A tryptophan set in a helix, with a second tryptophan and a tyrosine on nearby strands, gives an aromatic character to this site on the target, a DUF3558 domain-containing protein from Streptomyces. The binder is a nanobody of 118 residues. All structures and binding effects described here are computed, and none is measured.

Target sequence: MRTRTITAAVTGATLLLALVACDPAAEPTTESKPSAPSSSQPAGLTAKKAAAGLADATGVKTLGDPQDNTAGCSQEAAGEKPHANDCSQLITTDTVSIYEFETPKVAAHWVKQMGKQQDWRQVDRFALAFGARDQALTSDERRDELTRALEALVAKE

Starting design: QVQLQESGGGLVQPGGSLRLSCAASGFSFMDYLMSWVRQAPGEGREWVSSILFLFGRKYYADSVKGRFTIARDNVKNTLYLLMDSLKSDDTAVYYCARRLGKNEFRSWGQGTQVTVSS

Co-folded model of the target and the binder:
Amino acid sequence: MRTRTITAAVTGATLLLALVACDPAAEPTTESKPSAPSSSQPAGLTAKKAAAGLADATGVKTLGDPQDNTAGCSQEAAGEKPHANDCSQLITTDTVSIYEFETPKVAAHWVKQMGKQQDWRQVDRFALAFGARDQALTSDERRDELTRALEALVAKE
Amino acid sequence: QVQLQESGGGLVQPGGSLRLSCAASGFSFMDYLMSWVRQAPGEGREWVSSILFLFGRKYYADSVKGRFTIARDNVKNTLYLLMDSLKSDDTAVYYCARRLGKNEFRSWGQGTQVTVSS
Repeated sequence: MRTRTITAAVTGATLLLALVACDPAAEPTTESKPSAPSSSQPAGLTAKKAAAGLADATGVKTLGDPQDNTAGCSQEAAGEKPHANDCSQLITTDTVSIYEFETPKVAAHWVKQMGKQQDWRQVDRFALAFGARDQALTSDERRDELTRALEALVAKE
Repeated sequence: QVQLQESGGGLVQPGGSLRLSCAASGFSFMDYLMSWVRQAPGEGREWVSSILFLFGRKYYADSVKGRFTIARDNVKNTLYLLMDSLKSDDTAVYYCARRLGKNEFRSWGQGTQVTVSS
């Protein structure tokens, strides 16, 4: 696995001598809105836990190089303004991509958008996405097995 | 086994156009916020543009808005950067990368040189 993490400098700041003239007002309220949790009603199972649980349930050590790619399906995680259809988490593995959404309704929206060629399979608020894997990597039988295993994990919540 | 290959750079005159390509094997762009980042000689890397492949939503640095267009081809698993109205300040090596967060990138290719010179 090749990993090169490089922080790109986005801006050079031109530091001008700025006289910050703030009127002394009554102590300003600097309380930001509290950050909402990533999910208001977490059920305990996450895409990360599902990746480990699916590996265990199907008799393998890992699904292959699990990586958190939430920035790929969440504007907020990518550092942009949140979007109503943002994912809550994405774990990408060699075997399957595991999308977690806030609600089953958002998951259903994306499964419908992807169509048959991308082979997305909904389980509750999750979607298993197989479209980038060929049959040698993840066969139809294994896709069914992983889907049933996720259904079982969700049922135990 | 992520393999990224940039191509399409070259020498152009100011006002000219180029199309950069980035091909990948071993993963689908669908899972990623794919990005173009550039590095001019003696400078740090500067984010240029990103596309959130799932949404098709495109983002641009202010320095390139209206001149550059990021695009995708899901079937060929290929990312493009269409550059118009090129300026000398656009001279840099351009890299295709996966964006992990606002200023965090991973899985760089070797880059392709763009030189804008009269």

Numbering runs sequentially along each chain and follows no antibody scheme. Each trial is compared with the working design, the best variant up to that point.

## Trial 1: Phe55Ser

Phe55, in the binder's CDR2, rests against target Cys73, His83, Asn85 and Trp110. Replacing it with serine leaves predicted affinity about level, and the mutation is not kept. Serine only grazes target Gln75 and Trp110, but the pose shifts and binder Phe53 meets target Met114, which may offset the lost packing.

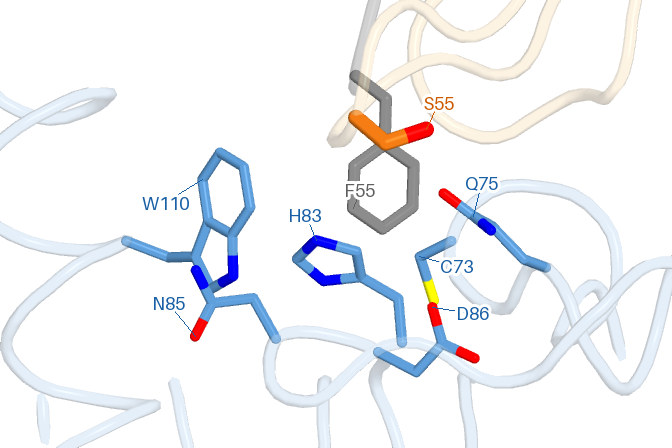
Phe55Ser, with the old side chain in gray, the new one in orange, and target residues including Cys73, His83 and Trp110 in blue. The close-ups each come from a single predicted structure, whose polar contacts are dashed; the text counts only contacts that most of the models share.

## Trial 2: Phe55Val

Valine replaces the same ring beside target Cys73 and Trp110. The variant ranks worse and is set aside. In a shifted pose, valine lies against target Gln75 instead. Since the smaller serine is tolerated, valine's branched, nonpolar shape is a likelier cause than lost bulk.

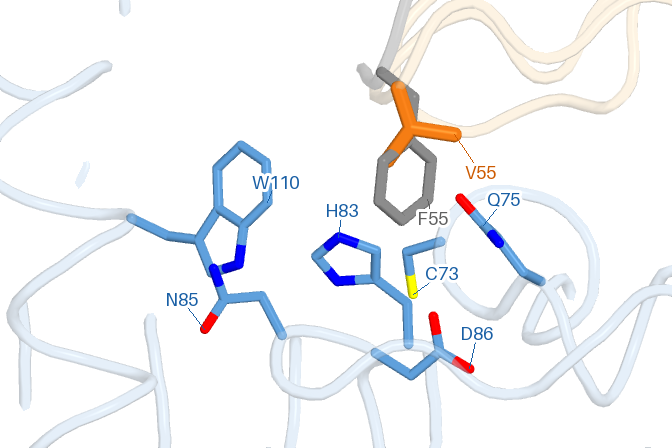
Phe55Val with target Cys73, Gln75 and Trp110.

## Trial 3: Asp31Asn and Lys102Arg

Asp31 in CDR1 hydrogen-bonds to target Thr92, Ser97 and Tyr99 and touches Leu90. It becomes asparagine, while CDR3 Lys102, which has no stable target contact, becomes arginine. The result is a large predicted loss, and neither mutation is kept. No reliable pose emerges, and this trial alone cannot apportion the loss.

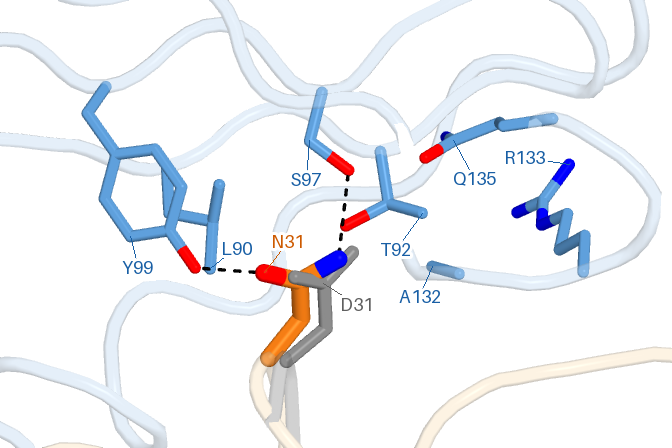
Asp31Asn with target Leu90, Thr92, Ser97 and Tyr99.

## Trial 4: Asp31Leu

Leucine takes the place of Asp31 against the same three target hydroxyl groups. Predicted affinity decreases sharply, so aspartate stays. The binder cannot be placed with confidence, plausibly because a hydrocarbon side chain leaves those hydroxyls without a partner.

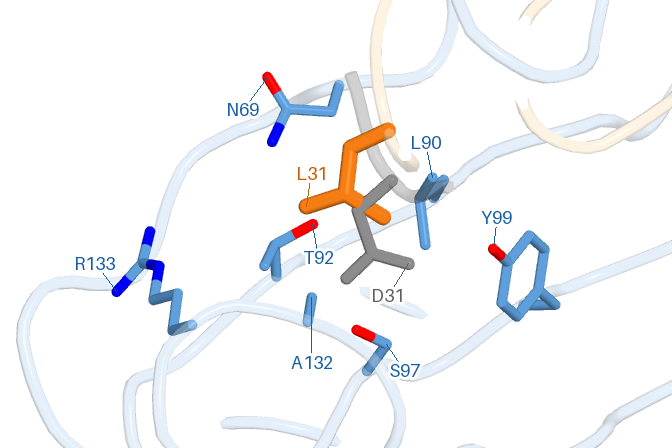
Asp31Leu with target Leu90, Thr92, Ser97 and Tyr99.

## Trial 5: Arg57Leu

Arg57 in CDR2, which hydrogen-bonds to target Gln75, changes to leucine. This variant comes out far behind in the prediction and is dropped. Its pose is uncertain, but leucine lacks arginine's reach and hydrogen-bond donors, which may account for the loss.

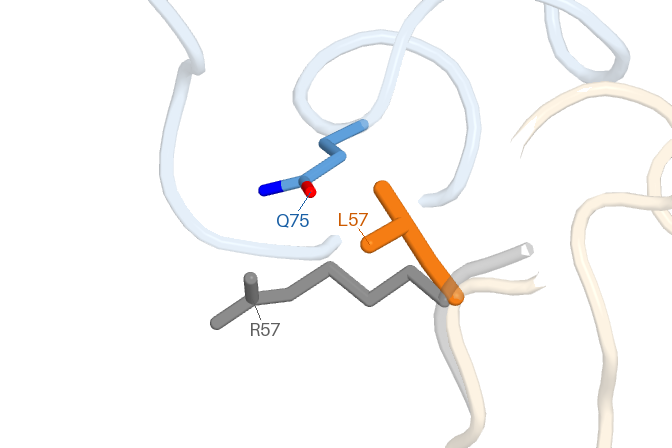
Arg57Leu overlaid on the earlier pose, with target Gln75.

## Trial 6: Asp31Asn

Asparagine again replaces the binder aspartate that bonds to target Thr92, Ser97 and Tyr99, now as a single mutation. It ranks far worse and is rejected. No dependable pose is found, so this change suffices to explain trial 3. Asparagine is nearly the same size as aspartate, which suggests that the hydroxyl cluster needs a charged carboxylate with two accepting oxygens.

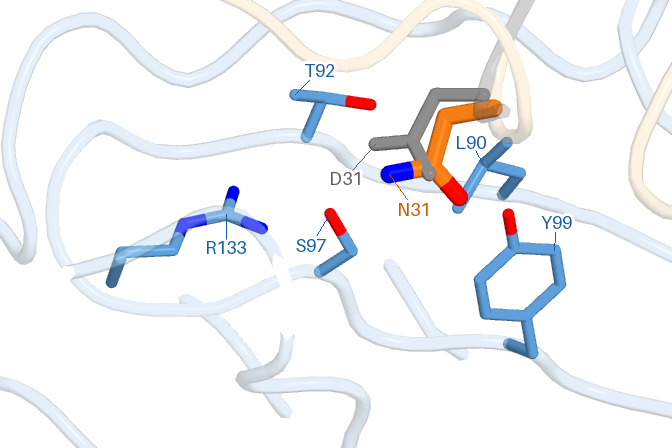
Asp31Asn overlaid on the earlier pose, with target Thr92, Ser97, Tyr99 and Arg133.

## Trial 7: Arg57Glu

Glutamate reverses the charge of binder Arg57, the partner of target Gln75. A large predicted loss follows, and arginine remains. The model settles on no trustworthy pose. Like leucine, glutamate is shorter and lacks both donors and positive charge, any of which could matter.

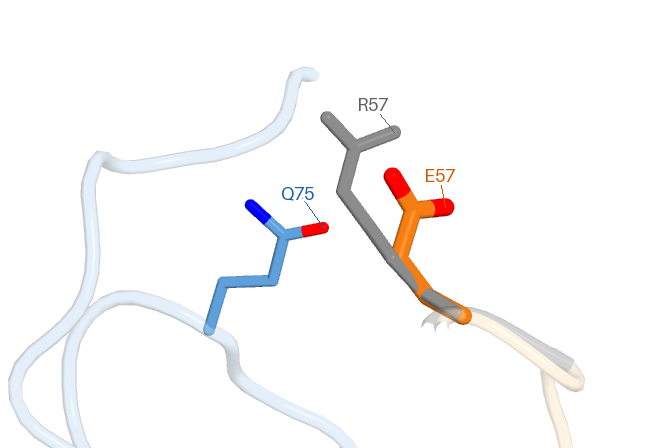
Arg57Glu overlaid on the earlier pose, with target Gln75.

## Trial 8: Leu33Asp

Leu33 in CDR1 sits against Ala78 on a target helix and is changed to aspartate. Predicted affinity decreases steeply, leaving the working design unchanged. No clear binding mode results. Burying a charge against a methyl group probably costs hydration with nothing in return.

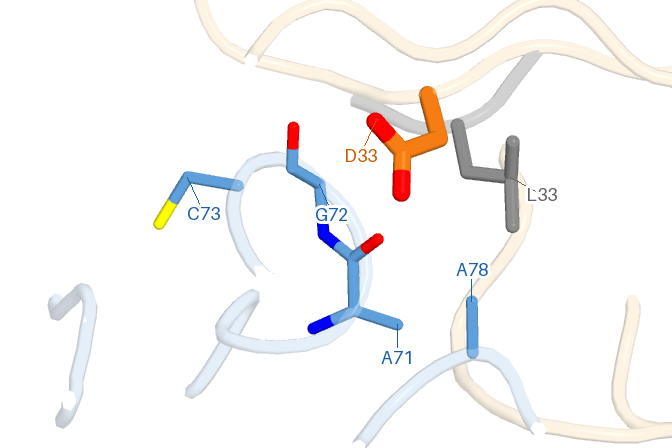
Leu33Asp overlaid on the earlier pose, with target Ala71, Gly72 and Ala78.

## Trial 9: Met30Ile and Phe53Gly

CDR1 Met30, in contact with target Met114 and Gln118, becomes isoleucine, and CDR2 Phe53, with no consistent target contact, becomes glycine. The pair comes out ahead in the prediction and enters the working design.

In the shifted pose, Ile30 keeps the Met114 contact. The backbones of binder Gly53 and Leu54 both hydrogen-bond to that of target Gly72, and Leu54 also reaches target Phe101. Removing the ring may let CDR2 approach more closely, although neither mutation is tested alone.

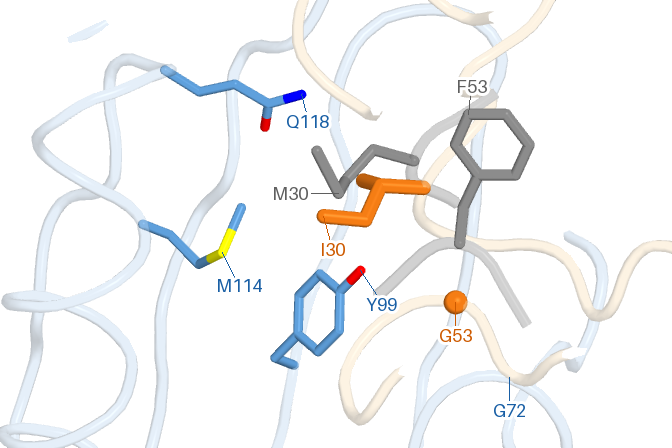
Met30Ile and Phe53Gly with target Gly72, Tyr99, Met114 and Gln118.

## Trial 10: Arg99Gln

Binder Arg99, in CDR3, now only brushes target Asn69, Ala71, Ala77 and Ala78. Substituting glutamine gives a predicted gain and is carried forward. Glutamine makes no lasting contact itself. As the pose adjusts, binder Tyr32, Phe55 and Arg57 gain packing with target Thr92, Cys73 and Glu80, respectively, while binder Ile30, Tyr32 and Leu52 each lose a contact. This mixed exchange does not clearly explain the gain.

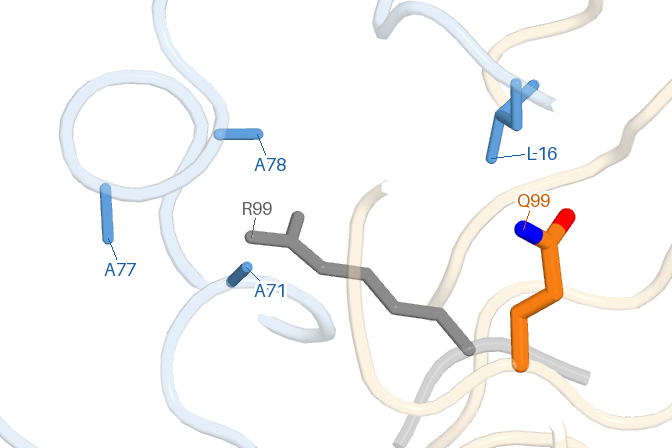
Arg99Gln with target Ala71, Ala77 and Ala78.

## Trial 11: Gly53Phe and Phe55Gly

Phenylalanine returns in place of binder Gly53, which lightly touches target Gly72. Glycine also replaces binder Phe55, which lies against target Cys73, Gln75, His83, Asn85, Asp86 and Trp110. The combination ranks far worse and is discarded. No credible pose is obtained. Crowding at position 53 and added flexibility at 55 are both possible causes.

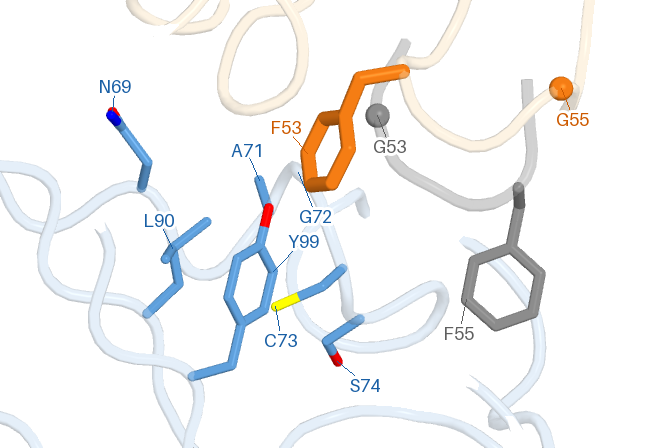
Gly53Phe and Phe55Gly overlaid on the earlier pose, with target Ala71, Gly72, Cys73 and Ser74.

## Trial 12: Gly26Phe

Gly26 in CDR1, in marginal contact with target Ala132 and Leu137, becomes phenylalanine. Predicted affinity decreases, and glycine is retained. Phe26 forms a backbone hydrogen bond with target Ala132 and leans on Asp134. The pose moves, and binder Asp31 gains a salt bridge to target Arg133 but loses its Leu90 packing and Thr92 hydrogen bond. The new contacts apparently do not repay that disturbance.

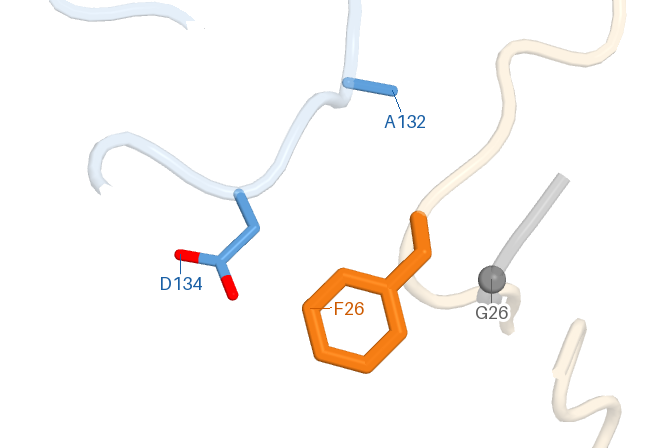
Gly26Phe with target Ala132 and Asp134.

## Trial 13: Gln99Trp

Tryptophan replaces binder Gln99, which has no regular partner on the target. The variant comes out behind in the prediction and is not adopted. The indole meets target Ala71, but the binder shifts, and despite some new contacts its Arg57 and Tyr59 both lose hold of target Glu80. Glutamine outranks both arginine and tryptophan, so bulk may be unhelpful here.

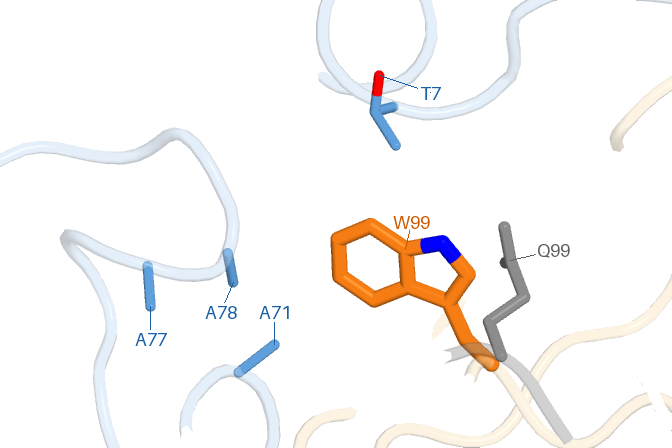
Gln99Trp, with the earlier binder overlaid on the new pose, beside target Ala71, Ala77 and Ala78.

## Trial 14: Ile30Asn

Binder Ile30, at this stage only skimming target Gly72, Tyr99 and Gln118, changes to asparagine. The predicted loss is large, and isoleucine stays. Asparagine makes similarly faint contacts, with target Tyr99, Met114 and Gln118, so contacts do not explain the drop. A polar amide may suit this environment less well than methionine or isoleucine.

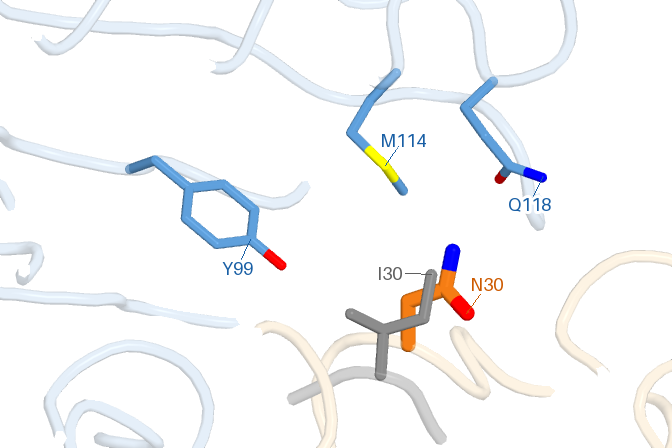
Ile30Asn with target Tyr99, Met114 and Gln118.

## Trial 15: Phe55Ser

Serine is tried in the current working design in place of Phe55, whose ring covers the target patch around Cys73, His83 and Trp110. Predicted affinity increases, and the mutation is kept. Ser55 sits against Trp110 in a shifted pose. Binder Ile30 regains target Met114, binder Tyr32 bonds to target Asn69, and binder Leu33 reaches target Ala71. Some contacts are lost, including the bond from binder Leu54 to target Gly72.

The same mutation is neutral in trial 1, so its effect depends on the changes adopted since. These may let a smaller side chain ease CDR1 into a better fit.

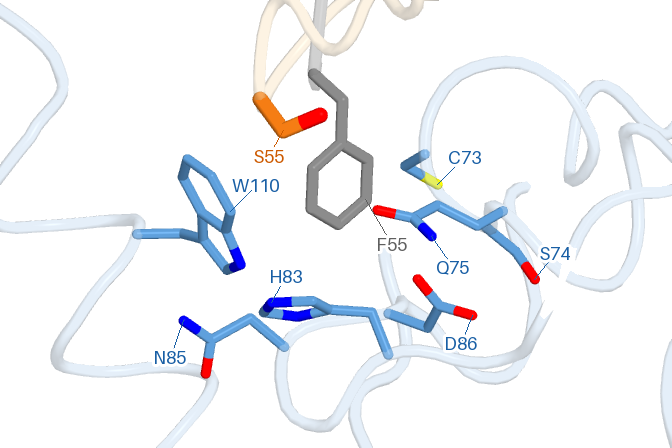
Phe55Ser with target Cys73, Gln75, His83 and Trp110.

## Trial 16: Asp31Met

Methionine replaces binder Asp31, still hydrogen-bonded to target Thr92, Ser97 and Tyr99. The variant ranks far worse and is not retained. As with leucine and asparagine, no reliable pose appears, which is consistent with a need for the carboxylate.

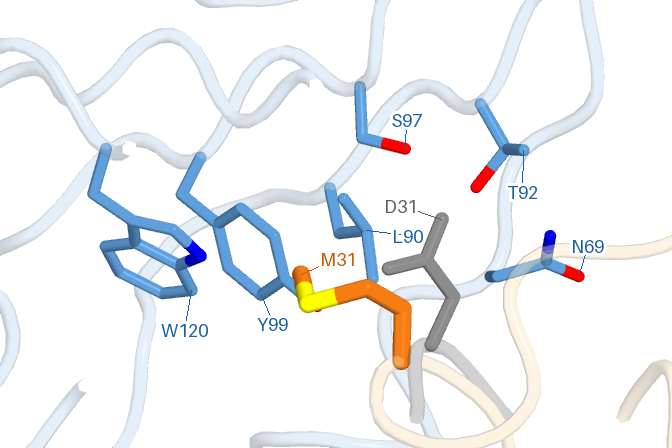
Asp31Met overlaid on the earlier pose, with target Leu90, Thr92, Ser97 and Tyr99.

## The best design and what the predictions favor

The design from trial 15 is the best overall. It carries Met30Ile, Phe53Gly, Phe55Ser and Arg99Gln, ranks far better than the start, and has a confidently predicted interface.

Final design: QVQLQESGGGLVQPGGSLRLSCAASGFSFIDYLMSWVRQAPGEGREWVSSILGLSGRKYYADSVKGRFTIARDNVKNTLYLLMDSLKSDDTAVYYCARQLGKNEFRSWGQGTQVTVSS

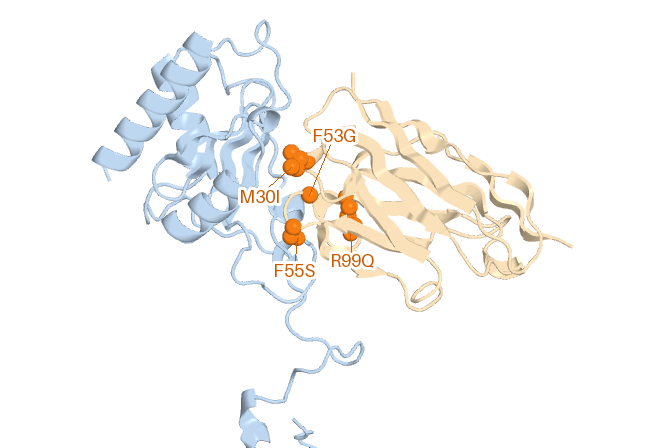
The final complex, with the target in pale blue, the binder in pale orange and the side chains that differ from the start as orange spheres.

In CDR1, the predictions favor aspartate at position 31, facing the hydroxyls of target Thr92, Ser97 and Tyr99. They prefer nonpolar residues near it, with Ile30 against target Met114 and Leu33 against target Ala71 and Ala78.

In CDR2, they favor glycine at 53, adopted together with Ile30 and bonded to the backbone of target Gly72, and in that setting serine at 55. Arginine is preferred at 57, although it is tested only in the starting design and is not among the final contacts. Binder Leu54 fills the largely aromatic patch of target Tyr99, Phe101, Trp110, Met114 and Trp120, while binder Leu52 lies along target Gly72 to Gln75. Binder Tyr32, Tyr59 and Arg106 add hydrogen bonds. These five positions are never varied, so their roles rest on the modelled structure alone.

The predictions disfavor replacing binder Asp31, even with asparagine, and likewise asparagine at 30, aspartate at 33, valine at 55, and leucine or glutamate at 57. They also prefer glycine at 26 and glutamine at 99 to large aromatic side chains, which add local contacts but appear to displace more useful ones.